# Recognition of a GapS6a family protein by a nanobody

The target, a GapS6a family protein from Gammaproteobacteria: MDFLTSTVLSGVLYDILKHSAVLTIDNIKSGLKGWAINEVVTPALYNEISKLDLNDELNKRAIEKRINASDDLIALIKTIPRNTNTTNIEQTHYGTGHNVAGSVNIYNK

The starting binder, a nanobody: QVQLVESGGGLVQAEGSLRLSCLVSGDISGDYSIGWYRQAPGKQREFVARIYSTGLTVYADSVRGRFTISKDNSKKTLYLQMGSLQPEDTAVYYCRLYDGRDYWGQGTQVTVSS

Co-folded model of the target and the binder:
């Protein structure tokens, strides 16, 4: 199972900042369309990214370095799988539309 | 303006259980995260568990399956239920809240005896 990595995330954030100069919940959601993010995960991801104090002057390598230095963000993105529903739907259907990354369990809420 | 007060720490035997509380006072802005970090003597502070305003929870690998984070919004209290405690869980446990501003509690000592 492929999980979101600092390399992928840094590229997405760089492209957003290059085009928009600011990060928002909406443009992060759009940039990560191939990943299992939804209304539960996207605000959490934005919360952790906002701690990095990123701007449009940073290159991809600098952004990735800041991501890798954040244990908080690394712990979150390790729980965000690539959206496999498109790939796996031909063989198996799940009752929900998205995998919820992290510790959101049916039993724990 | 936001204050965090931990309680519930103490001495417990290995394989025992303990429940930590963090009382939040003050106003919180927008989407937030609140969680637990711990620091053992001579070690760096490490992430334990976090819950986001949306209800999403994240755990460090070392505590997954043994610890449960939860919150009671009506009481403005964060909880950490710690089970199957081991001596390596001995640390000062800190409550942390981030809503664009970073807040830390004073810490509460947890000591697990063998």
């Amino acid at each position: 199972m492929d999980f979101l990595t600092s390399t992928v995330l840094s590229g997405v954030l760089y492209d957003i900042l290059k085009h928009s100069a600011v990060l928002t919940i909406d443009n992060i959601k759009s940039g990560l369309k191939g990943w299992a993010i939804n209304e539960v995960v996207t605000p959490a991801l934005y919360n952790e990214i906002s701690k990095l104090d990123l701007n449009d002057e940073l290159n991809k390598r600098a952004i990735e370095k800041r991501i890798n230095a954040s244990d908080d963000l690394i712990a979150l993105i390790k729980t965000i799988p690539r959206n496999t529903n498109t790939t796996n739907i031909e063989q198996t259907h799940y009752g929900t539309g998205h995998n919820v990354a992290g510790s959101v369990n049916i039993y724990n809420k | 303006q936001v204050q965090l007060v931990e309680s519930g720490g103490g001495l417990v035997q290995a394989e025992g259980s303990l429940r930590l509380s963090c009382l939040v006072s003050g106003d919180i802005s927008g989407d937030y995260s609140i969680g637990w970090y711990r620091q053992a003597p001579g070690k760096q502070r490490e992430f334990v568990a976090r819950i986001y305003s949306t209800g999403l929870t994240v755990y460090a690998d070392s505590v997954r399956g043994r610890f449960t984070i939860s919150k009671d919004n009506s009481k403005k209290t964060l909880y950490l239920q710690m089970g199957s405690l081991q001596p390596e869980d001995t640390a000062v446990y800190y409550c942390r809240l981030y809503d664009g501003r970073d807040y830390w509690g004073q810490g509460t000592q947890v000591t697990v005896s063998s």

The site is a largely helical surface of the target. It offers nonpolar patches at Val40, Pro43, Ala44, Ala75 and Leu76, a polar amide at Asn47, and charges at Glu48, Lys51, Asp72 and Lys78. The binder meets it with all three CDR loops and part of its framework. Numbering is sequential along each chain and follows no antibody scheme.

All structures and effects described here are computed, without experimental confirmation. Each variant is made from, and compared with, the best design so far, called the reference. Substituted residues always belong to the binder, and the partners they touch to the target.

## CDR1 and CDR2 along the helices

The first variant changes aspartate 31 to glycine in CDR1, where the aspartate only grazes the target's Ile25, Pro43 and Asn47. It is strongly disfavored by the calculation and has no reliable pose. So little contact hardly explains the effect, although glycine may loosen the loop. The starting design remains the reference.

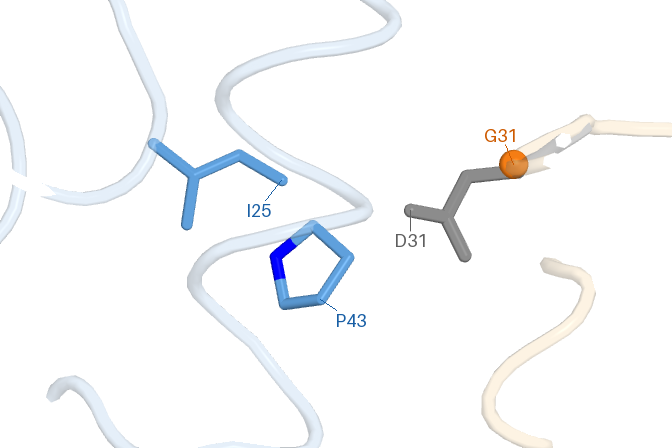
Aspartate 31 to glycine, overlaid on the earlier pose near Ile25 and Pro43, with the old side chain gray, the new one orange and target residues blue. In every panel, a dashed line is a polar contact in that particular model; the text counts only contacts that most of the models share.

The next variant combines tyrosine 32 to asparagine in CDR1 with arginine 50 to lysine and threonine 57 to phenylalanine in CDR2. Tyr32 brushes Asn47 and Thr57 brushes Val104, while Arg50 forms salt bridges with Glu48 and Asp72, close to the like-charged Lys51. This variant is expected to be a stronger binder and becomes the reference. Lys50 preserves the salt bridges, and Asn32 and Phe57 make only slight contact. The pose shifts, settling framework Phe47 against the target's Asp71 and Asp72 while the binder's Tyr98 loses a backbone hydrogen bond to Asn47. Closer framework packing may help, but no single substitution can be credited.

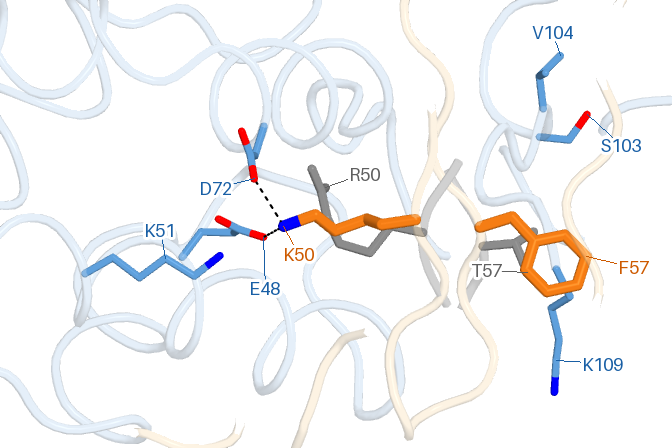
Arginine 50 to lysine and threonine 57 to phenylalanine, with the target's Glu48, Lys51, Asp72, Val104 and Lys109.

Leucine 56 to serine in CDR2 is paired with tyrosine 98 to histidine in CDR3. Leu56 lightly touches Val40, Ala44 and Leu76, and Tyr98 lies against Asn47 and Lys51. The pair is expected to give a much weaker binder, and no dependable complex emerges. Both replacements are smaller and more polar, so either could leave target surface poorly covered.

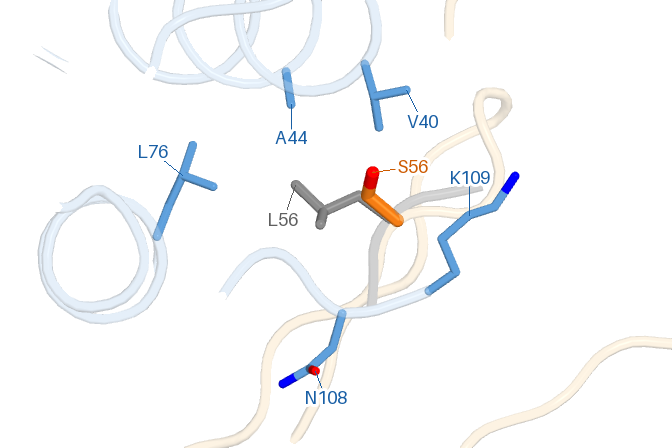
Leucine 56 to serine, overlaid on the earlier pose near the target's Val40, Ala44 and Leu76.

Tyrosine 52 to asparagine alters a CDR2 residue that rests on Ala44, Glu48 and Leu76 and hydrogen-bonds to Glu48. The calculation disfavors it. The binder adopts a different pose, with Asn52 bonding to Asp56 and the backbone of Lys18. A short amide probably cannot replace a ring that covers nonpolar surface while reaching a carboxylate.

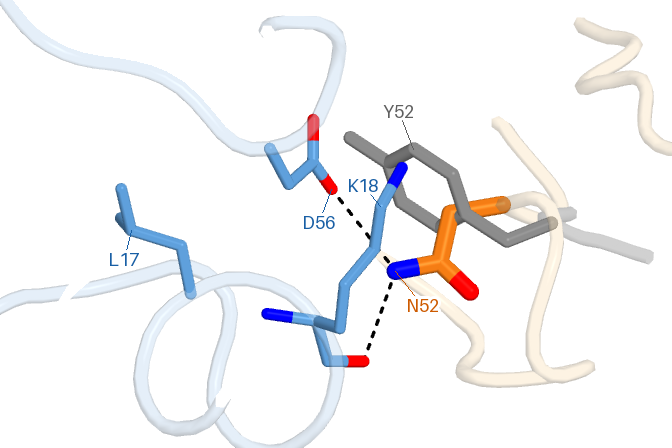
Tyrosine 52 to asparagine, with the old binder overlaid on the new pose beside the target's Leu17, Lys18 and Asp56.

Another CDR2 variant carries threonine 54 to aspartate, glycine 55 to glutamine and tyrosine 59 to isoleucine. Thr54 packs against Val40 and Pro43 and hydrogen-bonds to the Val40 backbone; Gly55 has no steady partner, and Tyr59 grazes Ala75. A weaker binder is expected. In a shifted pose Gln55 reaches Val40, but Asp54 and Ile59 make no lasting contact. Aspartate may contribute to the loss, since it cannot donate a hydrogen bond as threonine does and brings charge to a nonpolar patch.

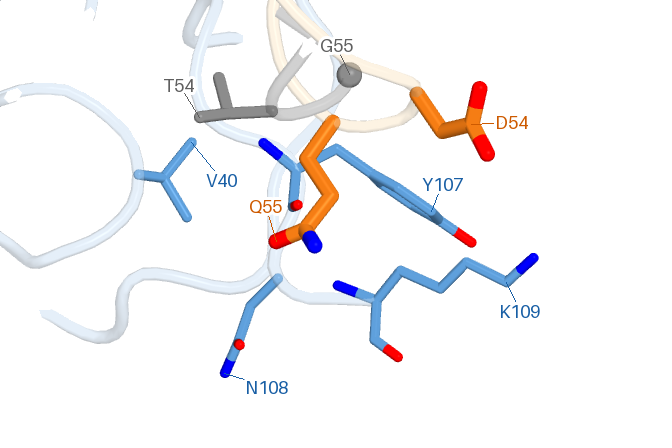
Threonine 54 to aspartate and glycine 55 to glutamine near the target's Val40 and Tyr107, with the old binder overlaid on the new pose.

## The region around Glu48 and Asp72

Tyrosine 52 to leucine comes with arginine 96 to leucine in CDR3. Tyr52 spans Ala44, Glu48 and Leu76, while Arg96 forms a salt bridge with Asp72 near Lys51. The variant is strongly disfavored and cannot be placed with confidence. Leucine offers neither hydroxyl nor charge, so both acidic target residues plausibly lose a partner.

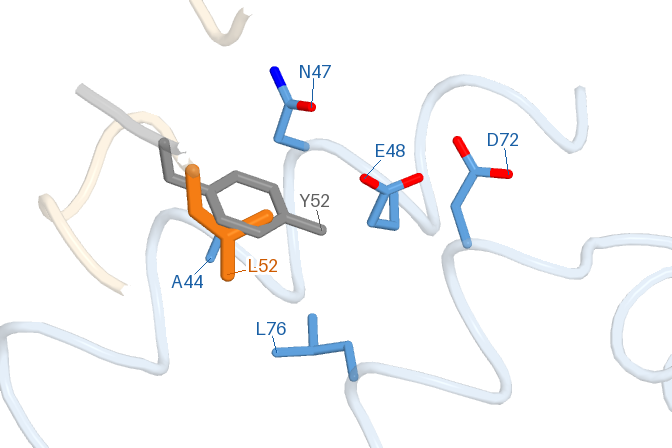
Tyrosine 52 to leucine, overlaid on the earlier pose among the target's Ala44, Asn47, Glu48, Asp72 and Leu76.

The following variant joins aspartate 31 to methionine with lysine 50 to tyrosine. Asp31 skims Pro43 and Asn47, whereas Lys50 bridges Glu48 and Asp72. It is expected to be a far weaker binder, again without a trustworthy pose. Removing the positive charge between the carboxylates is a likely cause, though methionine may also suit CDR1 poorly.

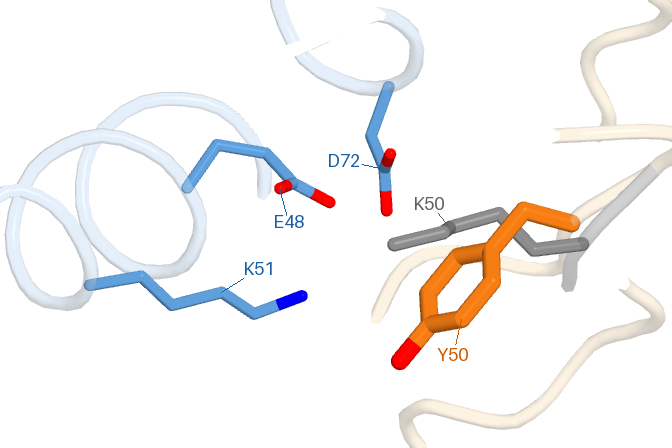
Lysine 50 to tyrosine, overlaid on the earlier pose beside the target's Glu48, Lys51 and Asp72.

## The Ala75 side of the site

Tyrosine 59 to proline replaces a residue in marginal contact with Ala75. The calculation is essentially indifferent, and the reference stays. The pose shifts, but Pro59 grazes the same alanine, suggesting that this peripheral position has little need of a ring.

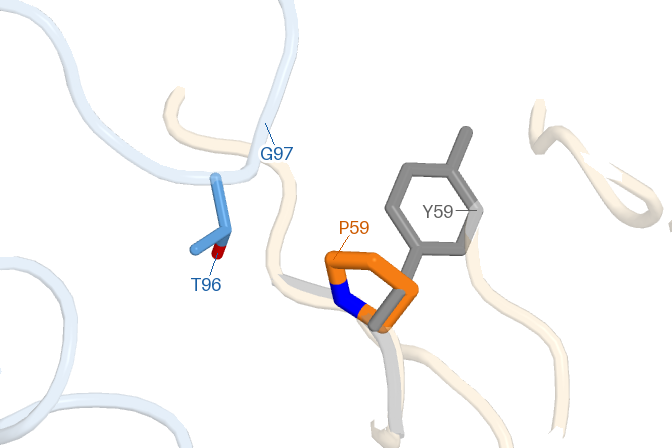
Tyrosine 59 to proline near the target's Thr96 and Gly97, with the old binder overlaid on the new pose.

Serine 33 to lysine in CDR1 accompanies valine 58 to leucine in CDR2. Ser33 lightly touches Asn47 and Lys51, and Val58 sits against Ala75 and Leu76. This combination is heavily disfavored. The binder docks differently, with Lys33 engaging Asp56 and the backbone of Leu17 and Lys18, and Leu58 lying on Asn55 and Glu57. At the original site, Lys33 might be repelled by the target's Lys51, or the larger leucine might not fit.

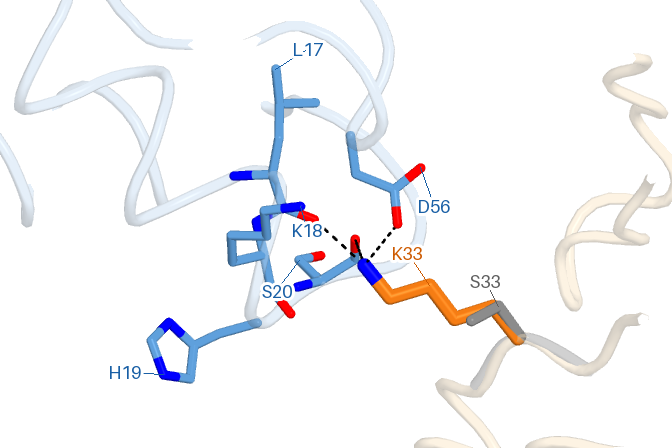
Serine 33 to lysine beside the target's Leu17, Lys18 and Asp56, with the old binder overlaid on the new pose.

## The helix face from Pro43 to Lys51

Aspartate 31 to asparagine exchanges a carboxylate for an amide of similar size, at a position just touching Pro43 and Asn47. The variant is expected to be a much stronger binder and becomes the reference. The pose shifts, and Asn31 packs on Pro43 and hydrogen-bonds to its backbone. The binder's Tyr98 also trades its packing on Asn47 for a backbone hydrogen bond. The likely explanation is that an amide can donate to a backbone carbonyl, which the side chains of aspartate, glycine and methionine cannot.

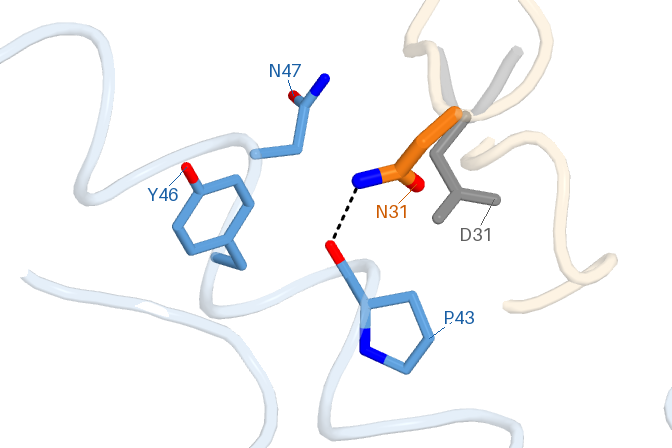
Aspartate 31 to asparagine beside the target's Pro43, Tyr46 and Asn47, with the old binder overlaid on the new pose.

Tyrosine 59 to histidine is combined with tyrosine 98 to tryptophan. Tyr59 now rests on the target's Gly97, while Tyr98 lies on Ser50 and Lys51 and bonds through its backbone to Asn47. The calculation favors this variant, and both substitutions pass into the reference. Trp98 keeps the backbone bond, packs against Asn47 and Lys51, and adds hydrogen bonds to Ser50 and the Asn47 backbone. The binder's Tyr52 also gains packing on Asn47, whereas His59 merely brushes Ala75. The broad indole with its NH donor is the likelier contributor, although it is not tested alone.

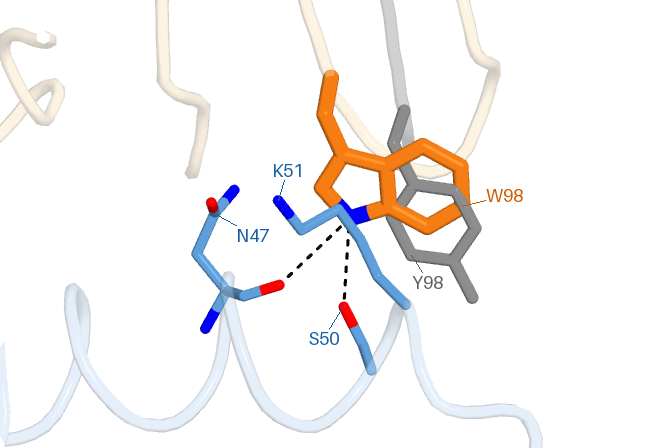
Tyrosine 98 to tryptophan, with the target's Asn47, Ser50 and Lys51.

Serine 53 to threonine is tried with tryptophan 98 to serine. The backbone of Ser53 bonds to Asn105, and Trp98 engages Asn47, Ser50 and Lys51. A far weaker binder is expected. The pose shifts, Thr53 has no steady partner, and Ser98 scarcely reaches Lys51. In CDR1, Asn31 releases Pro43 and Ser33 loses a hydrogen bond to Asn47, although the binder's Arg96 regains its salt bridge with Asp72. The indole may help hold the neighboring loop in place, but threonine could share the blame.

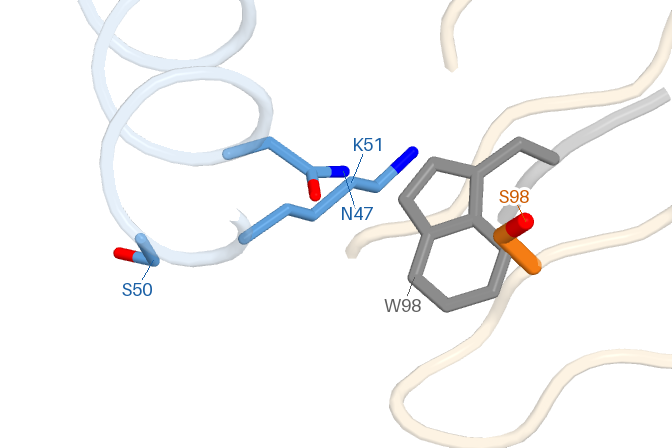
Tryptophan 98 to serine, with the target's Asn47, Ser50 and Lys51.

Tyrosine 52 to serine removes the ring that now contacts Ala44, Asn47, Glu48 and Leu76. It is strongly disfavored, with no credible pose. Serine retains a hydroxyl but presumably lacks the reach to bond to Glu48 and the bulk to cover the nonpolar residues.

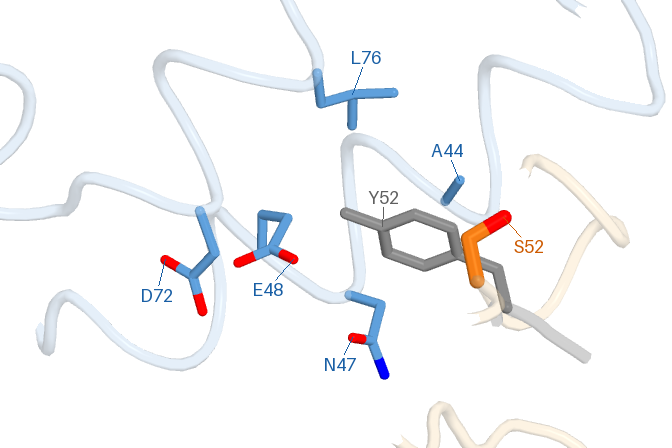
Tyrosine 52 to serine, overlaid on the earlier pose among the target's Ala44, Asn47, Glu48, Asp72 and Leu76.

## Loop flanks and the region around Tyr107

Glycine 30 to threonine in CDR1 is paired with arginine 96 to lysine. Gly30 has no steady target contact, and Arg96 simply lies near Lys51. The calculation disfavors the pair by a wide margin. The new residues' contacts are unchanged and do not explain this, but the binder's Asn31 and Ser33 lose their bonds to Pro43 and Asn47. An altered CDR1 shape is one possibility.

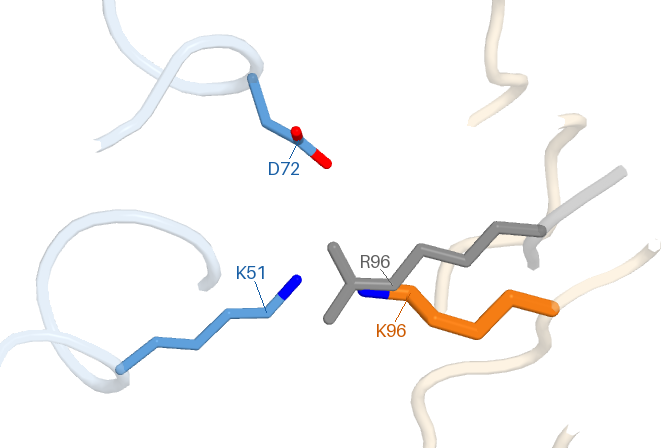
Arginine 96 to lysine, with the target's Lys51 and Asp72.

Isoleucine 34 to leucine, serine 53 to asparagine and leucine 97 to phenylalanine alter all three loops. Ile34 packs against Tyr107, Leu97 grazes it, and the Ser53 backbone bonds to Asn105. This variant is expected to bind much more weakly. The pose shifts and none of the replacements keeps a steady contact. The binder's Arg96 recovers its bridge to Asp72, but its Ser33, Phe47 and Tyr52 each lose an interaction. The fit around the target's loop may depend on exact side-chain shape.

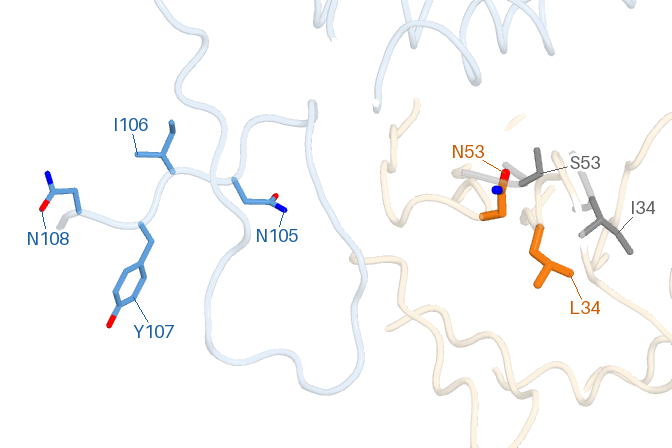
Serine 53 to asparagine and isoleucine 34 to leucine, with the target's Asn105, Ile106, Tyr107 and Asn108.

Serine 29 to asparagine, valine 58 to arginine and tryptophan 98 to tyrosine come together. Ser29 has no steady partner, Val58 rests on Leu76, and Trp98 covers Asn47 and Lys51 while bonding to Ser50. The variant is strongly disfavored and yields no reliable complex. Earlier references dock with Tyr98, so a long, charged arginine against Leu76 is a plausible cause, though it is not isolated.

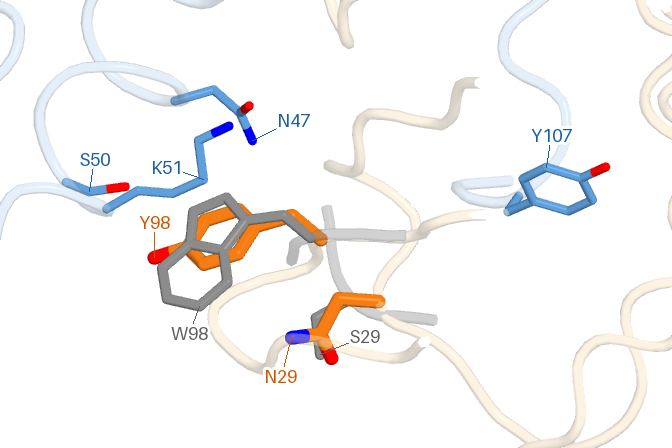
Tryptophan 98 to tyrosine and serine 29 to asparagine, overlaid on the earlier pose with the target's Asn47, Ser50, Lys51 and Tyr107.

## The interface as a whole

The best design carries Asn31, Asn32, Lys50, Phe57, His59 and Trp98. It has a confidently modelled interface and is expected to be a much stronger binder than the starting nanobody.

Its sequence: QVQLVESGGGLVQAEGSLRLSCLVSGDISGNNSIGWYRQAPGKQREFVAKIYSTGLFVHADSVRGRFTISKDNSKKTLYLQMGSLQPEDTAVYYCRLWDGRDYWGQGTQVTVSS

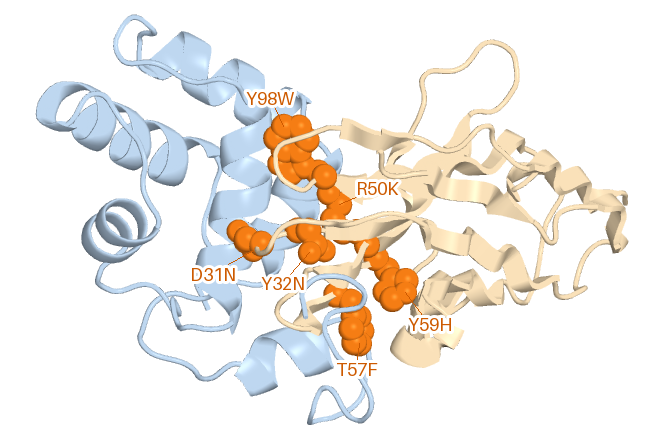
The final complex, with the target pale blue, the binder pale orange and side chains that differ from the start as orange spheres.

The predictions favor a binder that lines the target's helix with hydrogen-bond donors and aromatic rings. The clearest preferences, each tested alone, are for a small neutral amide at binder position 31, facing the Pro43 backbone, and tyrosine at 52, covering Ala44 and Leu76 while bonding to Glu48.

Combined substitutions suggest a positive charge at binder position 50 between Glu48 and Asp72, and tryptophan at 98 against Asn47, Ser50 and Lys51. They also support keeping small hydroxyl side chains at 33 and 54, valine at 58, and Ile34 and Ser53 against the target's loop. The binder's framework completes the modelled interface, with Tyr37 and Phe47 at Asp72, Asp61 at Lys78, and Asn73 at Val104 and Ile106. Position 59 appears tolerant.

The calculation argues against glycine at 31, small side chains at 52 and, less certainly, shrinking 98, neutralizing 50 or adding charge at 33, 54 or 58. Even conservative changes beside the contact residues deserve caution, because they can accompany the loss of hydrogen bonds elsewhere in the interface.